Substitutions in an antibody Fv against a bacterial pyrophosphokinase

The target, 2-amino-4-hydroxy-6-hydroxymethyldihydropteridine pyrophosphokinase: MSEAMEEKNVKEVALSLGSNVGDSYQTLLSSLKDLSRFVDDMKVSSFYRTDPMDMKYQPDFINLVVAGKTSISPDTLLKKVNSVEKKYGRARSIKYGPRTLDIDIILFGSEIVKRDDLVIPHPAFRRRLFVIEPLAEIAPEMKDPVDGKEVHEILKEARARFSNRIEKL

The starting Fv, with heavy (HC) and light (LC) variable domains: VH: QVQLVQSGAEVKKPGSSVKVSCKASGGISRSSFVSWVRQAPGQGLEWMGGIVPVGGIINYAQKFQGRVTITADESTSTAYMELSSLRSEDTAVYYCARNDFVKNFSFAFSIWGQGTMVTVSS VL: DIQMTQSPSTLSASVGDRVTITCRASQSIDKFLAWYQQKPGKAPKLLIYKASSLQSGVPSRFSGSGSGTEFTLTISSLQPDDFATYYCQQYEDSPFTFGGGTKVEIK

The site spans a helical stretch of the target from Tyr25 to Arg37, loop residues from Val39 to Phe47, and Leu169. Antibody residues are marked HC or LC and numbered sequentially along each chain; unmarked residues belong to the target. All structures and binding effects here come from computation, not experiment. Each round is compared with the template, the best design so far.

Round 1 puts leucine in place of HC Ile57, which packs against Tyr25 and Gln26, and arginine in place of HC Phe105, a CDR-H3 residue resting on Leu32, Met42 and Val44. Predicted affinity falls sharply, and the Fv finds no reliable placement. A charge among those nonpolar side chains is a plausible cause, though the two substitutions cannot be separated.

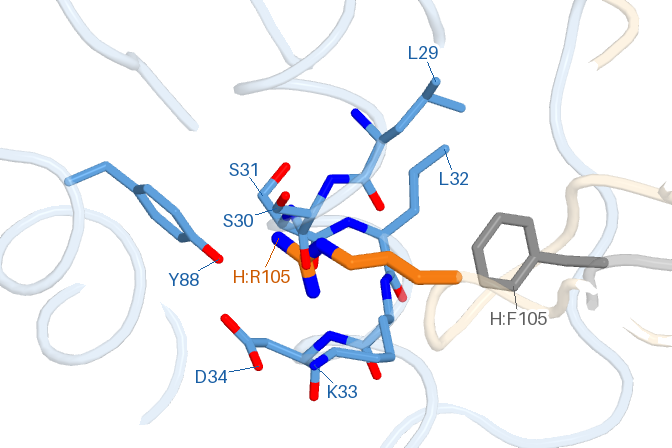
Arginine in place of HC Phe105, overlaid on the template's pose near Leu29, Leu32 and Lys33, with the old side chain gray, the new orange and the target blue. Each close-up shows one of several predicted models, with close polar atoms joined by dashes; the text counts only contacts that most of the models share.

Round 2 tries tyrosine in place of LC Asp30, which forms a salt bridge with Arg37 from CDR-L1. Predicted binding is about the same, so the template stays. The ring lies against Arg37, and that packing may make up for the lost charge pair.

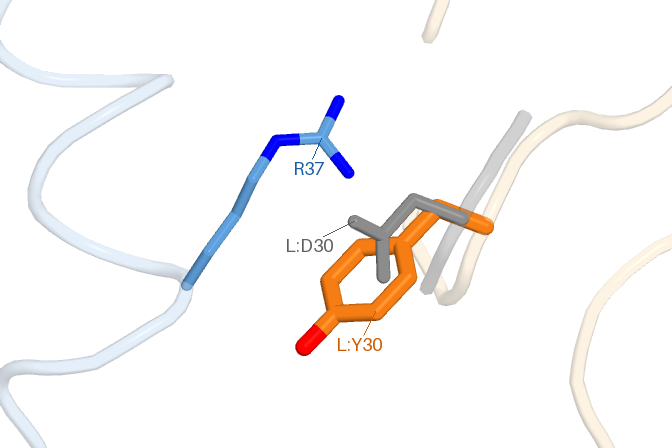
Tyrosine in place of LC Asp30, with Arg37.

In round 3, aspartate goes in place of HC Phe105, removing the ring from Leu32, Met42 and Val44. This is predicted to destabilize the complex severely, and no dependable pose emerges. A short carboxylate probably cannot fill the space and is costly to bury.

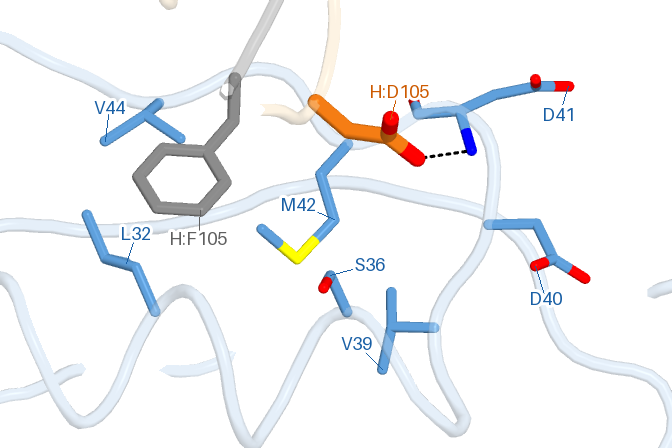
Aspartate in place of HC Phe105, with Leu32, Ser36, Met42 and Val44.

Round 4 places leucine in place of HC Val54, the CDR-H2 contact for Tyr25 and Leu169. Predicted affinity holds level, and valine stays. Leucine keeps both partners and also reaches Phe47, so this patch seems to accept a larger hydrophobic group without rewarding it.

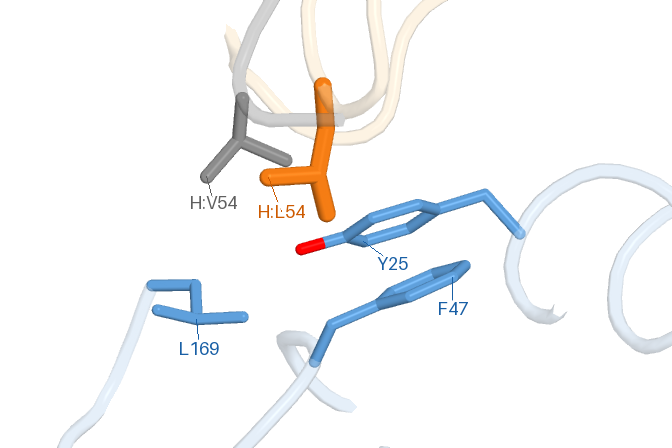
Leucine in place of HC Val54, with Tyr25, Phe47 and Leu169.

Round 5 combines leucine in place of HC Val102, which only brushes Lys43, Val44, Glu137 and Ile138, with tyrosine in place of HC Phe105, the ring on Leu32, Met42 and Val44. Predicted binding is weaker. HC Leu102 packs on Val44, and HC Tyr105 hydrogen-bonds to the Met42 backbone but leaves Leu32. The Fv shifts and HC Val54 loses Leu169, suggesting that the added bulk fits poorly.

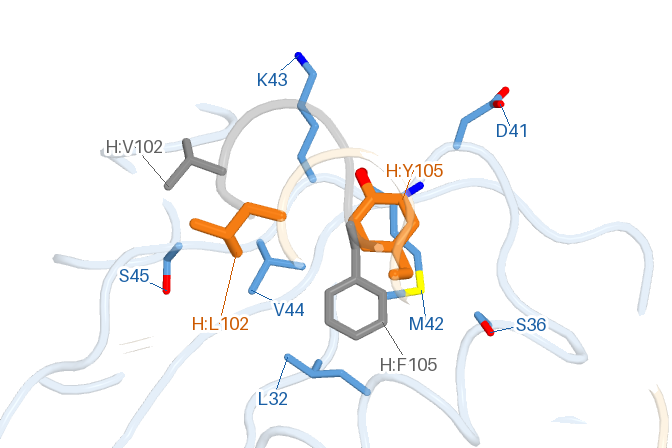
Leucine in place of HC Val102 and tyrosine in place of HC Phe105, with Leu32, Met42 and Val44.

Round 6 has leucine in place of HC Phe105, on that same nonpolar patch, and glutamine in place of LC Glu92, whose side chain pairs with Lys33 and Arg37 while its backbone hydrogen-bonds to Lys33. The pair is expected to hurt badly, leaving the pose uncertain. Losing the broad ring, the negative charge or both could be responsible.

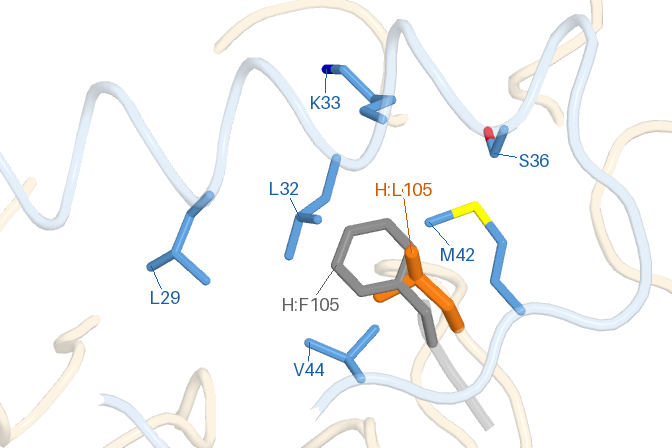
Leucine in place of HC Phe105, with Leu29, Leu32, Met42 and Val44.

Round 7 introduces aspartate in place of HC Phe107, which covers Leu29. Predicted affinity falls. The aspartate forms a salt bridge with Lys33, but LC Glu92 loses its own. Hydrophobic packing is apparently given up for a charge pair that merely changes hands.

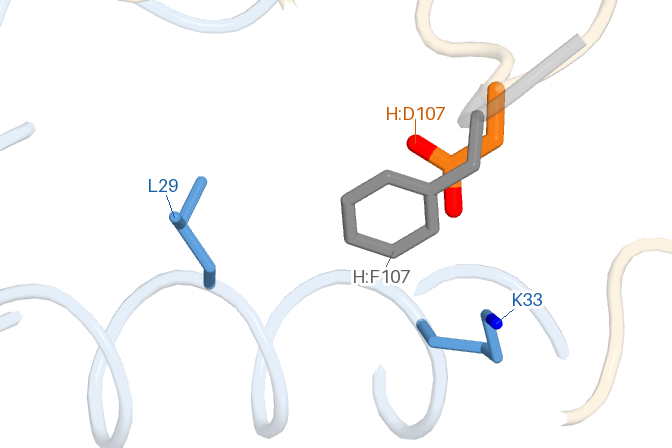
Aspartate in place of HC Phe107, with Leu29 and Lys33.

Round 8 sets aspartate in place of HC Val54, beside Tyr25 and Leu169. The substitution is predicted to destabilize the complex. Aspartate hardly reaches either residue, and the pose moves, taking HC Ser31 off Phe47 and bringing LC Glu92 near the like-charged Asp34. Since leucine is tolerated here, nonpolar character seems to matter more than exact size.

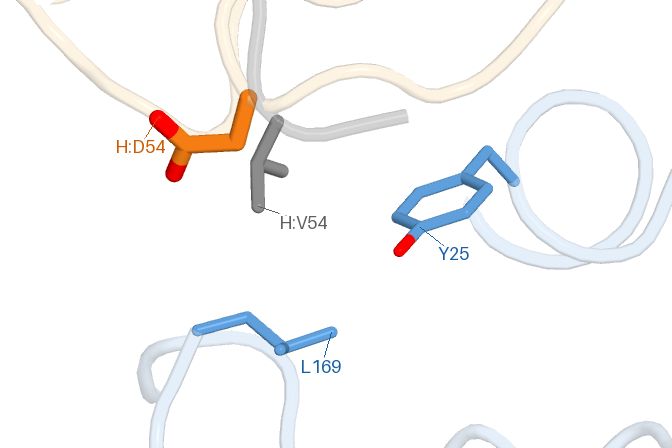
Aspartate in place of HC Val54, with Tyr25 and Leu169.

Round 9 uses tyrosine in place of HC Arg30, a CDR-H1 residue lying against Leu169. Predicted binding weakens. Tyrosine only grazes Ser46, and HC Phe101 comes off Leu29. The flexible arginine may reach Leu169 in a way that a rigid ring cannot.

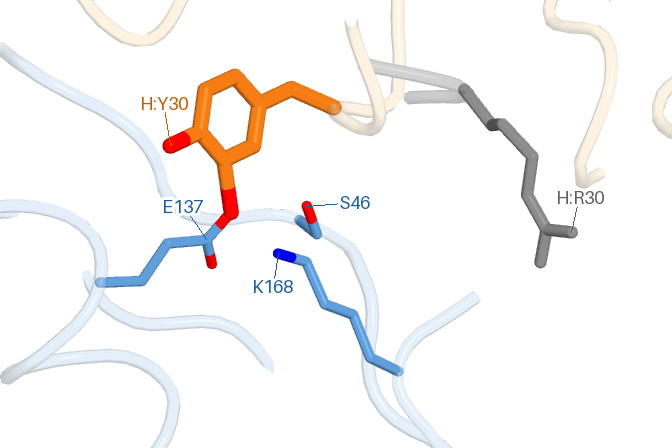
Tyrosine in place of HC Arg30, with the old binder overlaid on the new pose near Ser46, Glu137 and Lys168.

Round 10 puts isoleucine in place of HC Lys103, a CDR-H3 residue in faint contact with Lys43. Predicted affinity rises sharply, and this design becomes the template. Isoleucine is no more engaged with Lys43, so its own contacts do not explain the gain. Removing a positive charge near a target lysine may help, as may a better-settled loop. Elsewhere, HC Ile57 gains Leu29 and HC Phe105 gains Ser36, though the latter also happens in rounds that bring no benefit.

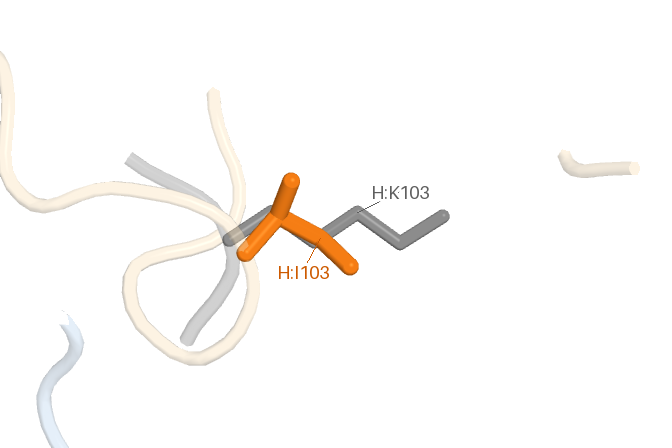
Isoleucine in place of HC Lys103, with no target residue close enough to draw.

Round 11 tries glutamine in place of LC Phe32, which packs against Arg37. Predicted binding is far weaker, with no trustworthy pose. An aromatic face suits the flat, charged end of arginine, and a flexible amide is probably a poor replacement.

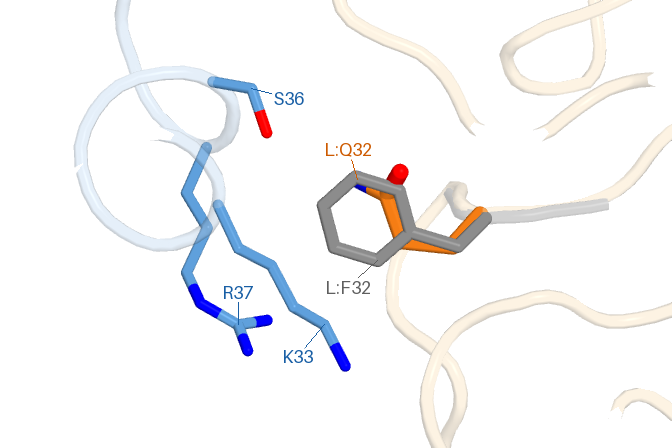
Glutamine in place of LC Phe32, overlaid on the template's pose near Lys33, Ser36 and Arg37.

Round 12 pairs serine in place of LC Phe32, the ring on Arg37, with proline in place of LC Lys50, which hydrogen-bonds to the Ser36 and Val39 backbone and forms a salt bridge with Asp40. Predicted affinity drops steeply. Serine just skims Lys33, and proline makes no lasting contact. Losing the ring may be enough, given round 11, so the lysine's share is unknown.

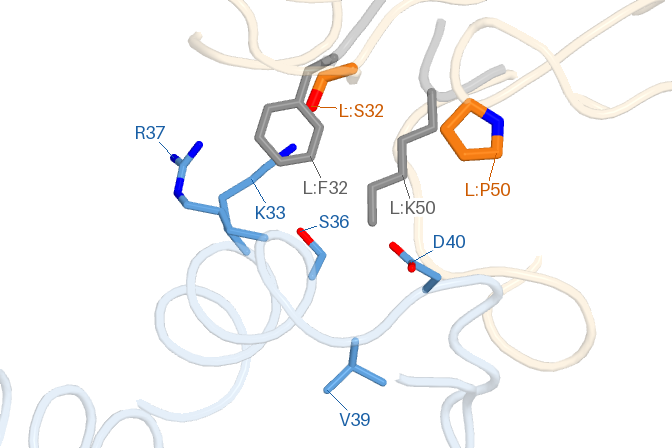
Serine in place of LC Phe32 and proline in place of LC Lys50, with Ser36, Arg37, Val39 and Asp40.

Round 13 tests tyrosine in place of HC Phe105 alone. The phenylalanine now touches Leu32, Lys33, Ser36, Met42 and Val44, and shares a backbone hydrogen bond with Met42. The change is expected to hurt. Tyrosine keeps all of this and adds a hydrogen bond to the Lys33 backbone, but HC Phe101 loses Leu29. Making room for the hydroxyl may cost more than its bond returns.

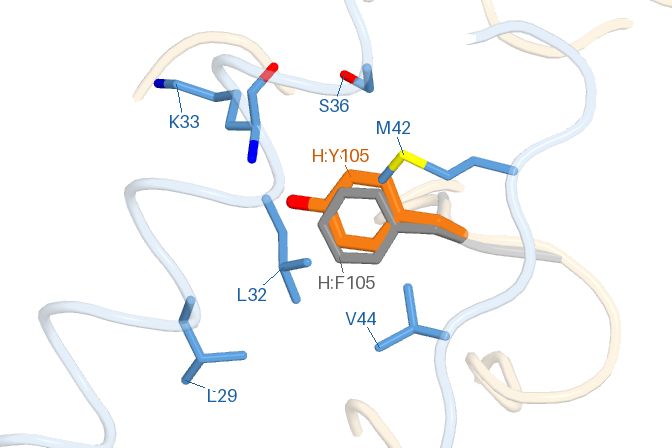
Tyrosine in place of HC Phe105, with Leu32, Lys33, Ser36, Met42 and Val44.

Round 14 brings threonine in place of HC Ser31, which sits on Phe47, and alanine in place of HC Val102, which lightly touches Lys43 through Ser46, Glu137 and Ile138. Predicted binding is stronger, and both enter the template. Threonine packs on Ser46 as well as Phe47, alanine brushes only Lys43 and Val44, and HC Phe101 gains packing on Val44. The smaller residue may let CDR-H3 sit closer, but neither substitution can be credited alone.

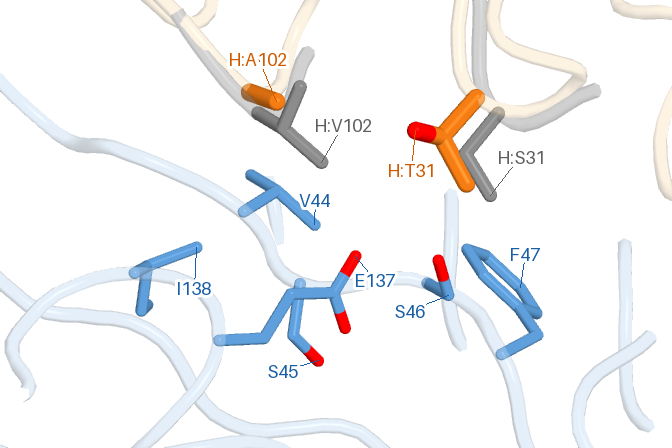
Threonine in place of HC Ser31 and alanine in place of HC Val102, with Val44, Ser46 and Phe47.

Round 15 puts arginine in place of HC Phe105, whose contacts now include Leu29 alongside Leu32, Met42 and Val44. Predicted affinity falls heavily, and the Fv cannot be placed with confidence. Arginine thus does the damage unaccompanied, and together with round 3 this suggests that the pocket rejects either charge.

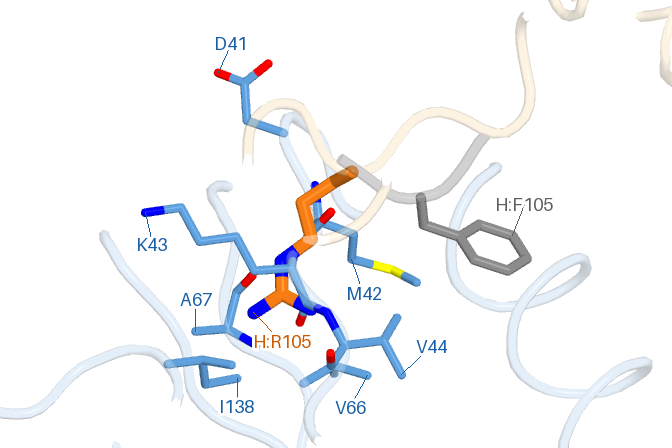
Arginine in place of HC Phe105, overlaid on the template's pose near Met42, Lys43 and Val44.

Round 16 combines isoleucine in place of HC Val54, now against Phe47 and Leu169, with tyrosine in place of LC Lys31, which has no regular target partner. Together they are predicted to destabilize the complex greatly. Isoleucine adds Tyr25 and tyrosine reaches Arg37, but HC Ile57 loses Gln26 and Leu29, and HC Phe101 loses its backbone hydrogen bond with Val44. The new contacts seem to come at the expense of established ones, though which substitution is responsible is unclear.

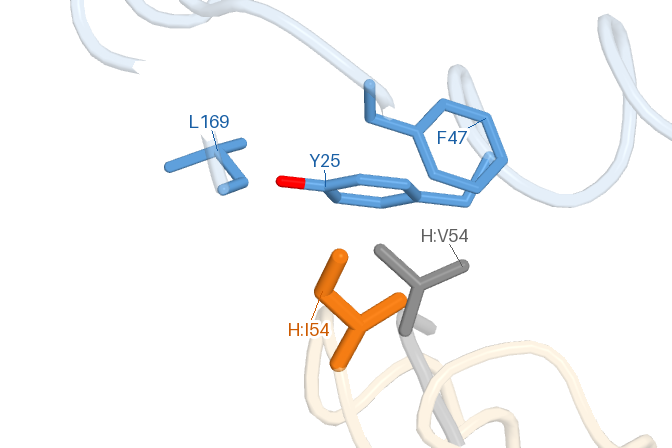
Isoleucine in place of HC Val54, with Tyr25, Phe47 and Leu169.

Round 17 has serine in place of HC Ala108 and proline in place of HC Ser110, CDR-H3 positions with no persistent target contact. The pair is expected to help and joins the template. Neither new residue engages the target, so contacts offer no explanation. Proline restricts the backbone and might steady the loop's base, but it is not tested alone.

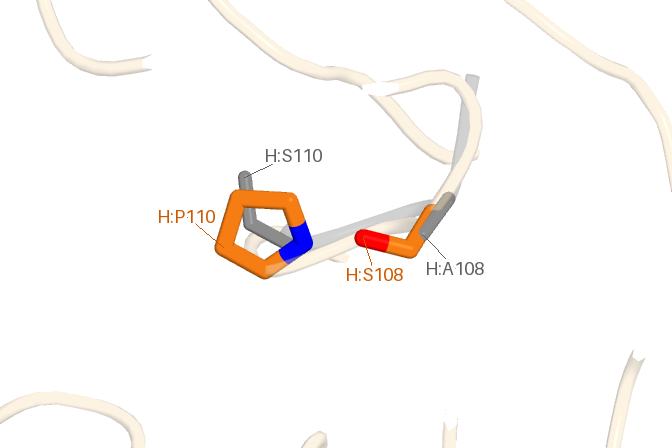
Serine in place of HC Ala108 and proline in place of HC Ser110, with no target residue close enough to draw.

The best design carries HC Thr31, Ala102, Ile103, Ser108 and Pro110 with an unchanged LC. Its interface is confidently modelled, and its predicted binding is far stronger than the starting Fv's.

Its sequence: VH: QVQLVQSGAEVKKPGSSVKVSCKASGGISRTSFVSWVRQAPGQGLEWMGGIVPVGGIINYAQKFQGRVTITADESTSTAYMELSSLRSEDTAVYYCARNDFAINFSFSFPIWGQGTMVTVSS VL: DIQMTQSPSTLSASVGDRVTITCRASQSIDKFLAWYQQKPGKAPKLLIYKASSLQSGVPSRFSGSGSGTEFTLTISSLQPDDFATYYCQQYEDSPFTFGGGTKVEIK

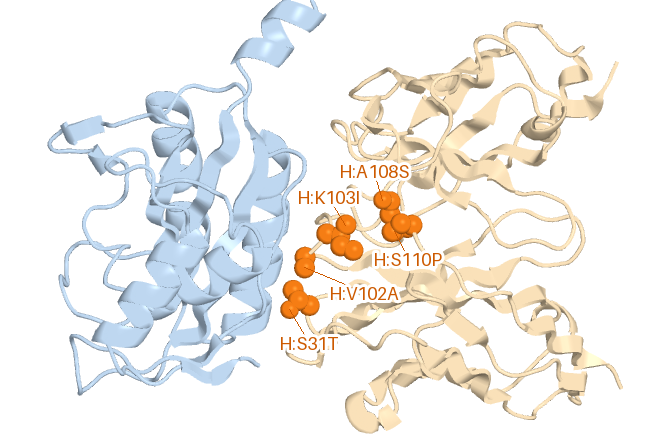
The whole final complex, target pale blue and Fv pale orange, with side chains that differ from the start as orange spheres.

Against this target, the predictions favor a hydrophobic HC center. HC Phe105 fills the space among Leu29, Leu32, Met42 and Val44, while HC Phe101 packs on Leu29 and Val44, and both form backbone hydrogen bonds with the target loop. HC position 54 needs a nonpolar side chain, such as valine or leucine, for Tyr25, Phe47 and Leu169, and HC Arg30 and Phe107 are worth keeping. On the LC side, the predictions favor the ring of LC Phe32 against Arg37. LC Glu92 and Lys50 complement Arg37 and Asp40, though neither is changed alone, and LC position 30 takes aspartate or tyrosine.

The predicted gains come largely from CDR-H3 positions with little target contact: isoleucine at HC 103 and, as pairs, HC Ala102 with CDR-H1's Thr31 and HC Ser108 with Pro110. The predictions argue against a charge or even an added hydroxyl at HC 105, aspartate at HC 54 or 107, polar replacements for LC Phe32, and new contacts that displace existing packing.